The target is FAD assembly factor SdhE from unclassified Gammaproteobacteria.

Target sequence: MLVDNISKLRWRCRRGMRELDSVLINFLDNFFVDLNQEEKEMFASLLELPDPDLHSFILGNKLSDNEVLVNLLKLIRSSIKSIN

Starting antibody Fv, numbered sequentially along each chain: VH: QVQLQQPGTELVKPGASVKLSCKASGYTSTRDVIHWVKQRPGQGLEWIGHISPEDGYTNYNEKFKRMATLTVDKSSSTAYMQLSSLTSEDSAVYYCARDSEDLPKSMVYWGQGTSVTVSS VL: EIQMTQTTSSLSASLGDRVTISCRASQDISKYVNWYQQKPDGTVKLLIYYADNLESGVPSRFSGSGSGTDYSLTISNLEQEDIATYFCQQYYSDVFTFGGGTKLEIK

Predicted complex (target, then binder):
Amino acid sequence: MLVDNISKLRWRCRRGMRELDSVLINFLDNFFVDLNQEEKEMFASLLELPDPDLHSFILGNKLSDNEVLVNLLKLIRSSIKSIN
Amino acid sequence: QVQLQQPGTELVKPGASVKLSCKASGYTSTRDVIHWVKQRPGQGLEWIGHISPEDGYTNYNEKFKRMATLTVDKSSSTAYMQLSSLTSEDSAVYYCARDSEDLPKSMVYWGQGTSVTVSS
Amino acid sequence: EIQMTQTTSSLSASLGDRVTISCRASQDISKYVNWYQQKPDGTVKLLIYYADNLESGVPSRFSGSGSGTDYSLTISNLEQEDIATYFCQQYYSDVFTFGGGTKLEIK
């Protein structure tokens, strides 16, 4: 499964937007392993989004009514502090 | 201004293998992905596959998966492609190319290509 | 695998002309298309990325457009140095594919 291939996920984290890439790769390398399976699959699905949508969720204000996504975004945004 | 250095020509016999090199100079990053592209005489470009130097991740066009093997030596900034069990249909120019951190999945820097001739 | 079709394999035009080279994908590729120029000596250069962004150092007479399955490269005010073969390439999937190329010649 894609969620079992960290190197492929890292390849998909590369979008060419330095801030977005840093957040995604830091989360993948340091926090992804602690996710449950449903959260891991949600992260992989996020990486399939076009860049504007992904940027809006991660760095912008885009909202979701999917509970798994909401919780995952909270974890990703929480991880931003560790990049400093 | 990355420069990619490839040998100009390789002569090989049918059934043999060849290992093509692609040495980078100038500013480079281990996050830059190296791609390999084939072009037969008078034909178009075919993507063979890529390798990520950071973790060795490879991905291949299925057409080339049984004959091409991509490796990288990070200490020498050199990528390699080994082509095995060569036939005359494998006579072509083989390019290496790199993306960049700002333009992933876009081949920004190209080598001049290695002309491989498979002849008996 | 996603197929990229450049129906026109060869195109003749005069200096100063405006030419358009077309590329069609076998599915919607969300603008994940690059355009490359290959000079007669074999030198390859990226011209356009993400369908319509001009790469650094590329003359502004080059432009890209398109969405969905249909994409094009336009060269305005054609110059002698533009004699080349032009390839589109999709990167929507992890397996990249090129169009067959369009060879541009000057009449």
């Amino acid at each position: 499964m894609l969620v079992d291939n960290i190197s492929k996920l890292r390849w998909r984290c590369r979008r060419g937007m330095r801030e977005l890439d840093s957040v995604l790769i830091n989360f993948l390398d340091n926090f992804f392993v602690d996710l449950n399976q449903e959260e891991k699959e949600m992260f992989a699905s996020l990486l399939e989004l076009p860049d504007p949508d992904l940027h809006s969720f991660i760095l912008g204000n885009k909202l979701s009514d999917n509970e798994v996504l909401v919780n995952l975004l909270k974890l990703i945004r929480s991880s931003i502090k560790s990049i400093n | 201004q990355v420069q990619l250095q490839q040998p100009g020509t390789e002569l090989v016999k049918p059934g043999a293998s060849v290992k093509l090199s692609c040495k980078a100079s100038g500013y480079t990053s281990t996050r830059d992905v190296i791609h390999w592209v084939k072009q037969r005489p008078g034909q178009g470009l075919e993507w063979i596959g890529h390798i990520s130097p950071e973790d060795g991740y490879t991905n291949y066009n299925e057409k080339f998966k049984r004959m091409a093997t991509l490796t990288v030596d990070k200490s020498s900034s050199t990528a390699y492609m080994q082509l095995s069990s060569l036939t005359s249909e494998d006579s072509a120019v083989y390019y290496c190319a790199r993306d960049s951190e700002d333009l992933p999945k876009s081949m920004v820097y190209w080598g001049q290509g290695t002309s491989v001739t498979v002849s008996s | 695998e996603i197929q990229m079709t450049q129906t026109t394999s060869s195109l003749s035009a005069s200096l100063g002309d405006r030419v358009t080279i077309s590329c069609r994908a076998s599915q919607d590729i969300s603008k994940y298309v690059n355009w490359y120029q290959q000079k007669p000596d074999g030198t390859v250069k990226l011209l356009i990325y993400y369908a319509d962004n001009l790469e650094s150092g590329v003359p502004s007479r080059f432009s890209g457009s398109g969405s969905g399955t249909d994409y094009s490269l336009t060269i305005s005010n054609l110059e002698q140095e533009d004699i080349a073969t032009y390839f589109c390439q999709q990167y929507y999937s992890d397996v990249f594919t090129f169009g067959g190329g369009t060879k541009l010649e000057i009449k």

Every structure and outcome here comes from computation, and no affinity has been measured.

The first trial pairs VH H50F with VH Y57F, and on a quick pass it is predicted to hurt binding. VH His50 and VH Tyr57 both rest against the target's Trp11, and the tyrosine also reaches its Ser7 and Lys8. Phenylalanine keeps the rings but removes their polar groups. The variant finds no reliable pose, so which loss matters is unclear, and the starting design remains the current lead.

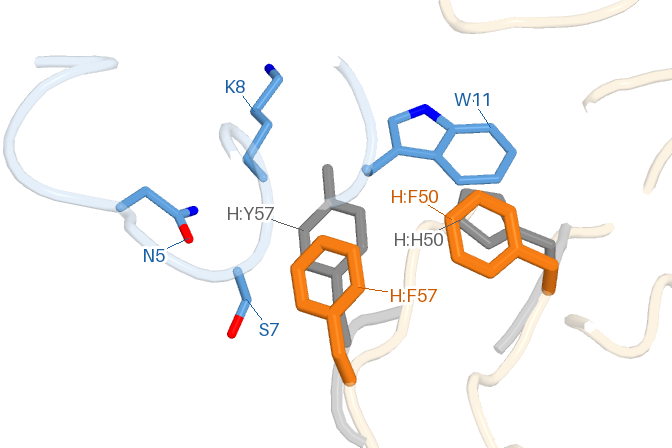
VH H50F and Y57F laid onto the earlier pose near the target's Asn5, Ser7, Lys8 and Trp11, with old side chains gray, new ones orange and target residues blue. In every panel, a dashed line is a polar contact in that particular model; a bond that most other predictions lack is treated as absent in the text.

Upon VL S30Y and VL Y92K, the complex is predicted to form far more readily. Neither original residue has a steady contact. VL Tyr30 now packs against the target's Pro50, VL Lys92 brushes its Glu48, and VL Asp94 gains a hydrogen bond to its Trp11. Aromatic rings stack well on proline, making the tyrosine a plausible contributor, though the substitutions arrive together. Both enter the current lead.

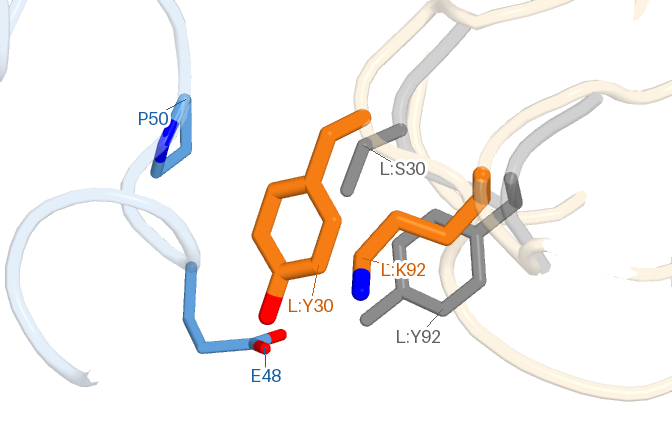
VL S30Y and Y92K beside the target's Glu48 and Pro50.

Once VH D102I and VL Y30R are introduced, the modelled interaction weakens sharply. VH Asp102's salt bridge to the target's Arg18 gives way to a glancing contact. VL Arg30 trades the Pro50 packing for a hydrogen bond to the target's Glu48 backbone, and VL Tyr32 loses its bond to the target's Asp51 backbone. With both chains disturbed, the blame cannot be divided, and the pair is dropped.

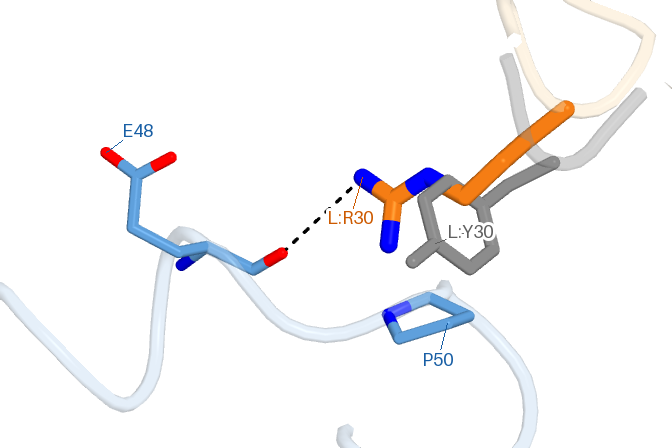
VL Y30R near the target's Glu48 and Pro50.

Predicted binding after VH D55I and VH E101D is much reduced. In the current lead, VH Asp55 hydrogen-bonds to the target's Ser7 and forms a salt bridge with its Arg10, and isoleucine can do neither. VH Glu101 only skims the surface around the target's Arg18. No dependable pose emerges, but losing the Asp55 contacts is the likelier cause.

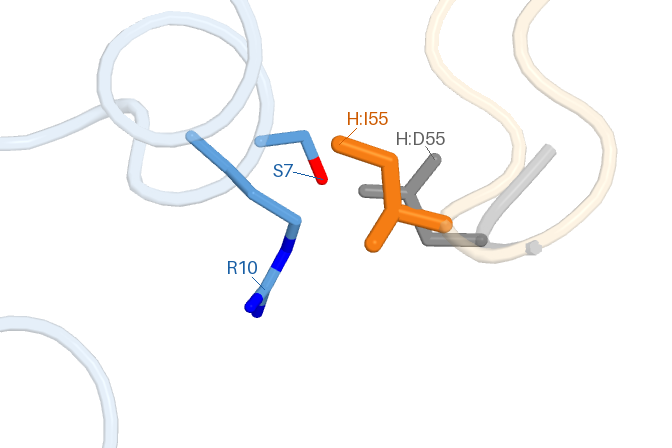
VH D55I laid onto the earlier pose by the target's Ser7 and Arg10.

The VH E101Q and VH P104Y mutant is expected to bind far less avidly than the current lead. Uncharged VH Gln101 has no steady contact. VH Pro104, in CDR-H3, fits against the target's Arg14, Arg15 and Gly16, whereas tyrosine packs on Arg14 and Asp21. Proline's compact, rigid ring may suit this target loop better, although the lost charge could also matter.

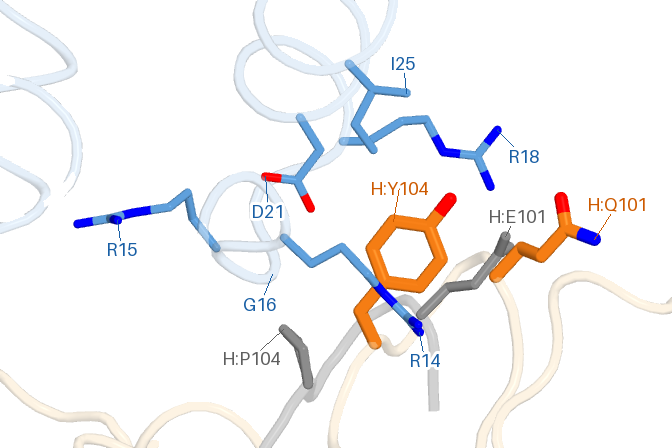
VH P104Y and E101Q with the target's Arg14, Arg15, Gly16, Arg18, Asp21 and Ile25.

A quick pass on VH D55N, VH Y57L and VL F96I predicts badly weakened binding. Asparagine cannot keep the salt bridge to the target's Arg10, and the other substitutions remove aromatic rings from its Trp11. Aliphatic side chains may cover that flat indole less well, but without a reliable pose this remains an inference. None is kept.

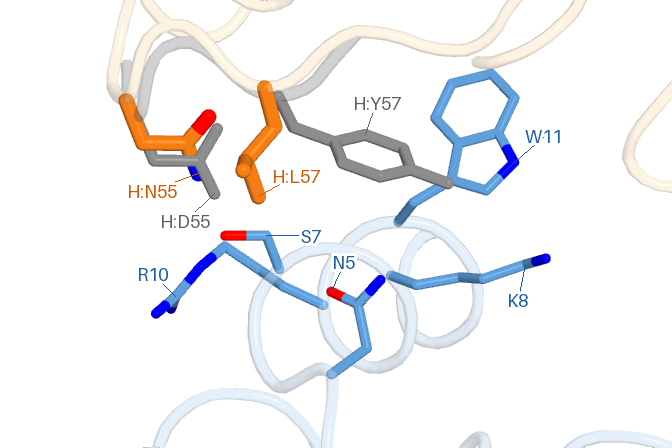
VH Y57L and D55N laid onto the earlier pose near the target's Asn5, Ser7, Lys8, Arg10 and Trp11.

Upon VH G56D and VH D102G, the complex is predicted to form more readily. VH position 56 has no steady contact before or after, and VH Gly102 gives up the Arg18 salt bridge, merely grazing the target's Gly16, Met17 and Arg18. VH Lys105 takes over packing on the target's Arg14, while VH Pro104 lets go of Arg14 and Arg15 and VL Asp94 loses its Trp11 hydrogen bond. These contacts do not explain the gain, but the salt bridge appears dispensable. Both substitutions join the current lead.

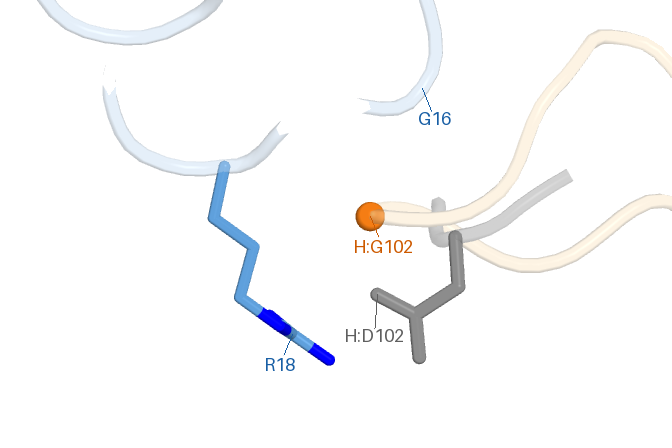
VH D102G beside the target's Gly16 and Arg18.

Once VH E54W, VH L103K and VL Y50F are introduced, the computed interaction weakens greatly. VH Trp54 packs on the target's Arg10 and Arg14, where glutamate only brushed Arg10. VH Lys103 loses leucine's light touch on Arg14 and Gly16, and VL Phe50 loses tyrosine's on the target's Asp51 and Pro52. Removing an acid and adding a base near so many arginines may outweigh the new packing.

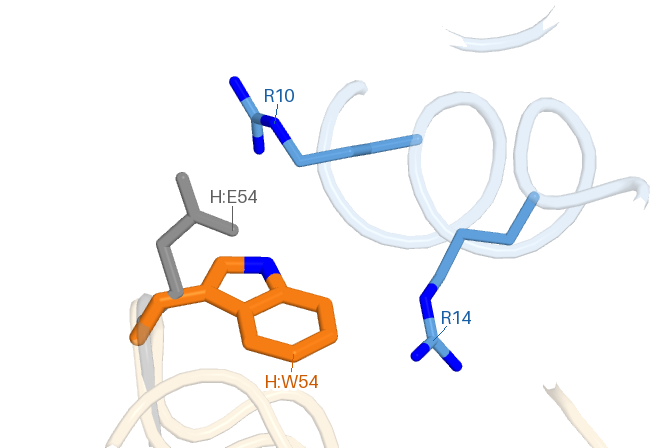
VH E54W next to the target's Arg10 and Arg14.

Predicted binding after VH I34V and VL V95D is reduced. Neither position touches the target steadily in either form. Nearby, VH Pro104 regains the target's Arg15 and VL Asp94 its Trp11 hydrogen bond, while VH Lys105 leaves Arg14. These shifts offer no clear explanation, and the current lead stands.

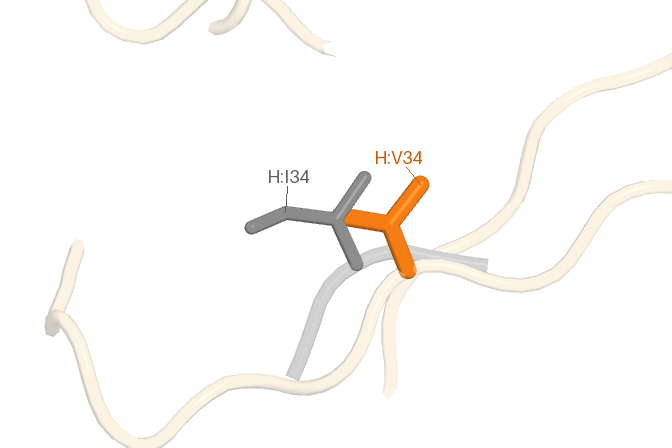
VH I34V, with no target residue close enough to be drawn.

The VH M107L and VL N53R mutant should, by prediction, bind less avidly than the current lead. Again, neither position has a steady contact, old or new. VH Pro104 recovers the target's Arg14 and Arg15 as VH Lys105 releases Arg14. Any harm seems indirect, perhaps through the support VH Met107 gives CDR-H3.

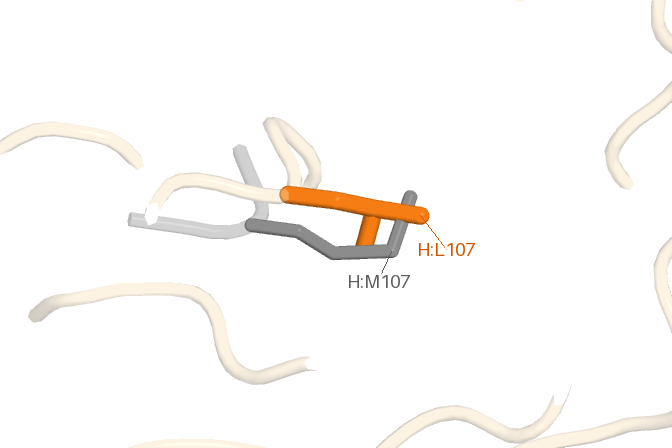
VH M107L, with no target residue within drawing range.

On a quick pass, VH L103F with VH P104G is predicted to hurt binding severely. VH Phe103 gains packing on the target's Arg18, but VH Gly104 only grazes the Gly16 that proline packed against. Glycine also frees the backbone, so the loop may lose a useful shape. The pair is discarded.

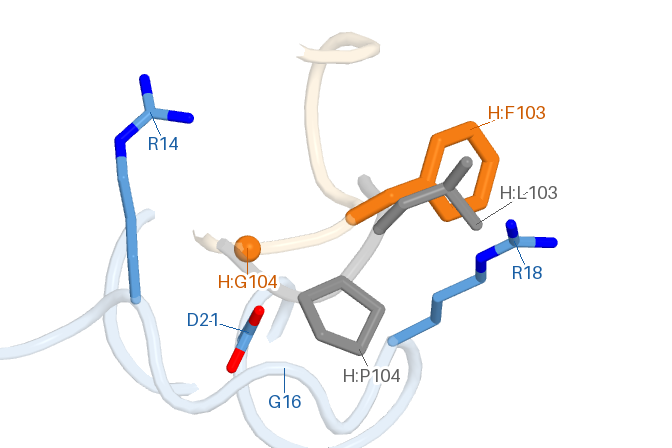
VH P104G and L103F, with the old binder laid onto the new pose, near the target's Arg14, Gly16, Arg18 and Asp21.

Upon VH S100K and VL Y30V, the modelled complex forms less readily. VH Lys100 brushes the target's Arg14 much as serine does, but brings a like charge close to it. VL Valine at position 30 still packs on the target's Pro50, with less surface than tyrosine offers. Either could account for the decline, and neither is kept.

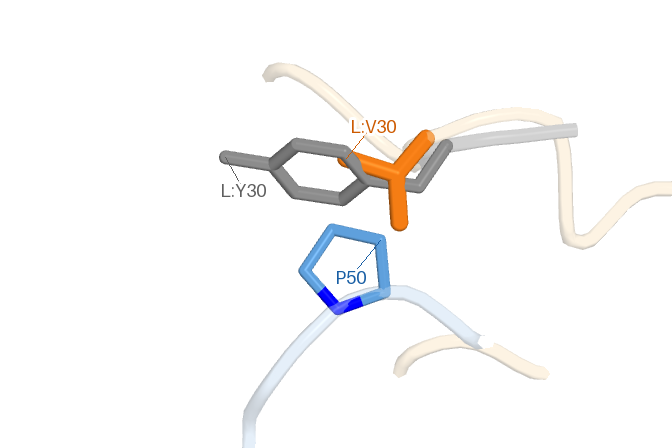
VL Y30V beside the target's Pro50.

Once VH R31K, VH Y57F and VH D99G are introduced, the predicted interaction persists essentially unaltered. VH Lys31 keeps the hydrogen bond to the target's Arg14, which uses the binder's backbone. VH Phe57 retains tyrosine's packing, suggesting that the hydroxyl is optional and that VH H50F was the costlier change in the first trial. VH Gly99 loses the salt bridge to Arg14, perhaps offset by new hydrogen bonds from VH Asn59 to the target's Lys8 and from VH Lys105 to the Arg14 backbone. The current lead stays.

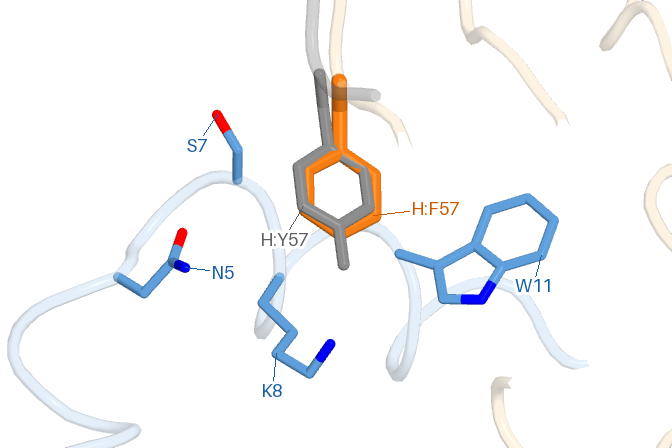
VH Y57F near the target's Asn5, Ser7, Lys8 and Trp11.

Computed binding after VH D99Q and VH G102Y is about unchanged. VH Gln99 exchanges the Arg14 salt bridge for packing on the target's Trp11, VH Tyr102 packs on its Arg18, and VL Asp94 recovers its Trp11 hydrogen bond. The new contacts may balance the lost charge pair, but the variant is not carried forward.

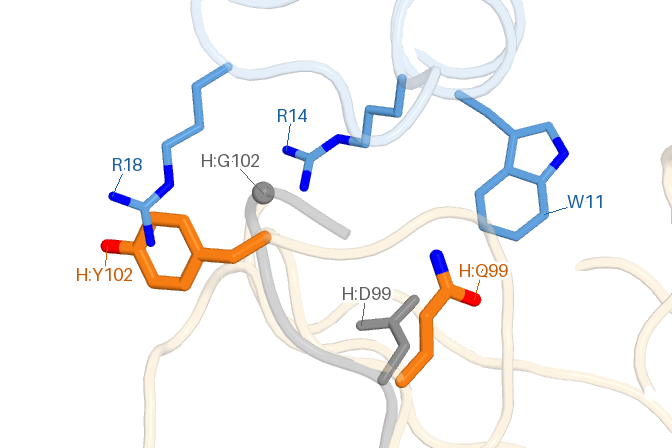
VH D99Q and G102Y with the target's Trp11, Arg14 and Arg18.

The VH D99R and VH G102D mutant is expected to bind much less avidly than the current lead. It has no trustworthy pose. Aspartate at VH 102 has paired with the target's Arg18 before, so suspicion falls on VH Arg99. Neutral residues are tolerated there, but arginine puts a bulky positive group where an acid faced the target's Arg14.

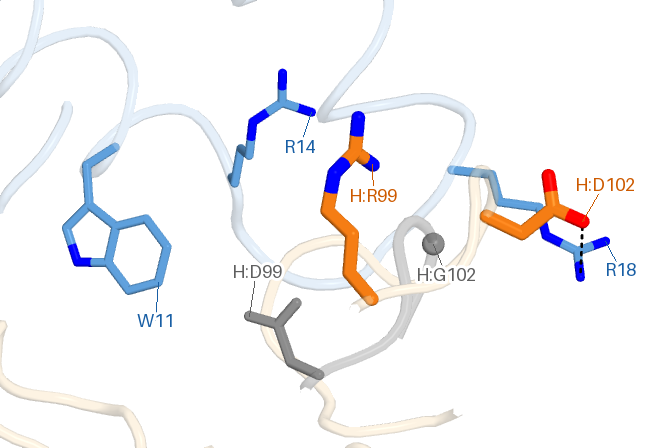
VH G102D and D99R near the target's Trp11, Arg14 and Arg18.

A quick pass on VH D55Q and VH P104L predicts a large loss of binding. Glutamine removes the charge that pairs with the target's Arg10, and leucine replaces the rigid ring against its Gly16. No reliable pose is found. The result matches earlier substitutions at both positions without separating their effects.

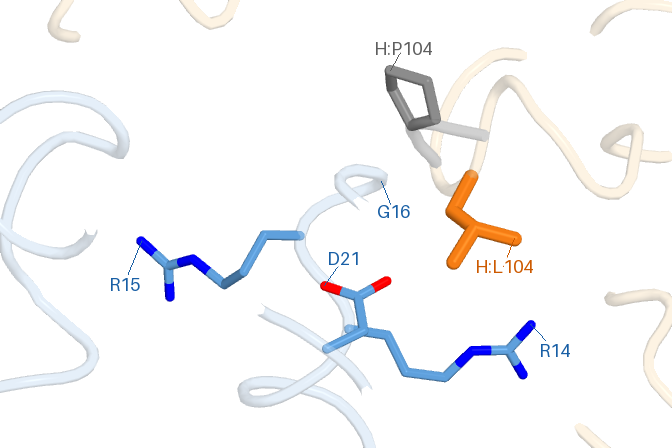
VH P104L beside the target's Arg14, Arg15, Gly16 and Asp21.

Upon VH V33A, VH G102D and VL N53R, the complex is predicted to form more readily. VH Ala33 still packs on the target's Trp11 with less bulk, VH Asp102 restores the Arg18 salt bridge, and VH Pro104 regains Arg14 and Arg15 as VH Lys105 leaves Arg14. VL Arg53 has no steady contact. The latter two substitutions each appeared in a weaker variant, so their value may depend on their companions. All three are kept, and none can take sole credit.

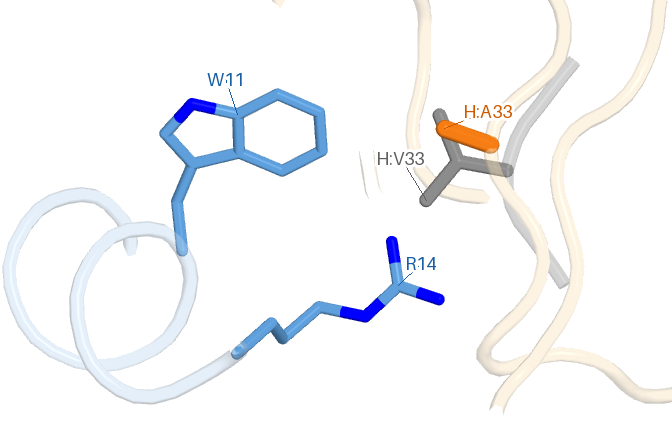
VH V33A near the target's Trp11 and Arg14.

That variant is the best overall, with a confidently modelled interface and far better predicted binding than the start. It carries VH V33A and G56D, and VL S30Y, N53R and Y92K.

Final design: VH: QVQLQQPGTELVKPGASVKLSCKASGYTSTRDAIHWVKQRPGQGLEWIGHISPEDDYTNYNEKFKRMATLTVDKSSSTAYMQLSSLTSEDSAVYYCARDSEDLPKSMVYWGQGTSVTVSS VL: EIQMTQTTSSLSASLGDRVTISCRASQDIYKYVNWYQQKPDGTVKLLIYYADRLESGVPSRFSGSGSGTDYSLTISNLEQEDIATYFCQQYKSDVFTFGGGTKLEIK

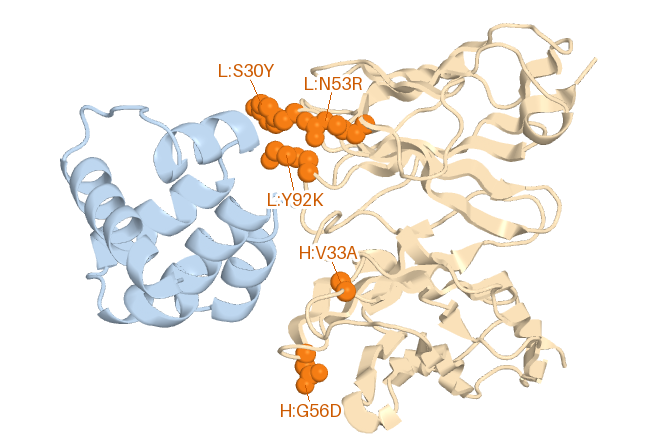
The whole final complex, with the target pale blue, the binder pale orange and side chains that differ from the start as orange spheres.

The predictions favor a binder that surrounds the target's Trp11 and meets the nearby basic residues with acids. Around Trp11, that means rings at VH His50, VH Tyr57 (or phenylalanine) and VL Phe96, alongside small VH Ala33 and the long side chain of VH Lys105. VH Asp55 pairs with the target's Arg10, VL Asp94 with Lys8 and Arg12, VH Asp99 with Arg14, and VH Glu101 and Asp102 with Arg18. VH positions 99 and 102 can accept some neutral replacements.

Proline is favored at VH 104, against the target's Arg14 to Gly16 loop. Tyrosines at VL 30 and 32 suit its Pro50 and Asp51. The predictions argue against replacing VH Asp55 or Pro104, stripping the rings from around Trp11, or adding positive charge at VH 99, 100 or 103, though all of these lessons come from substitutions made in combination.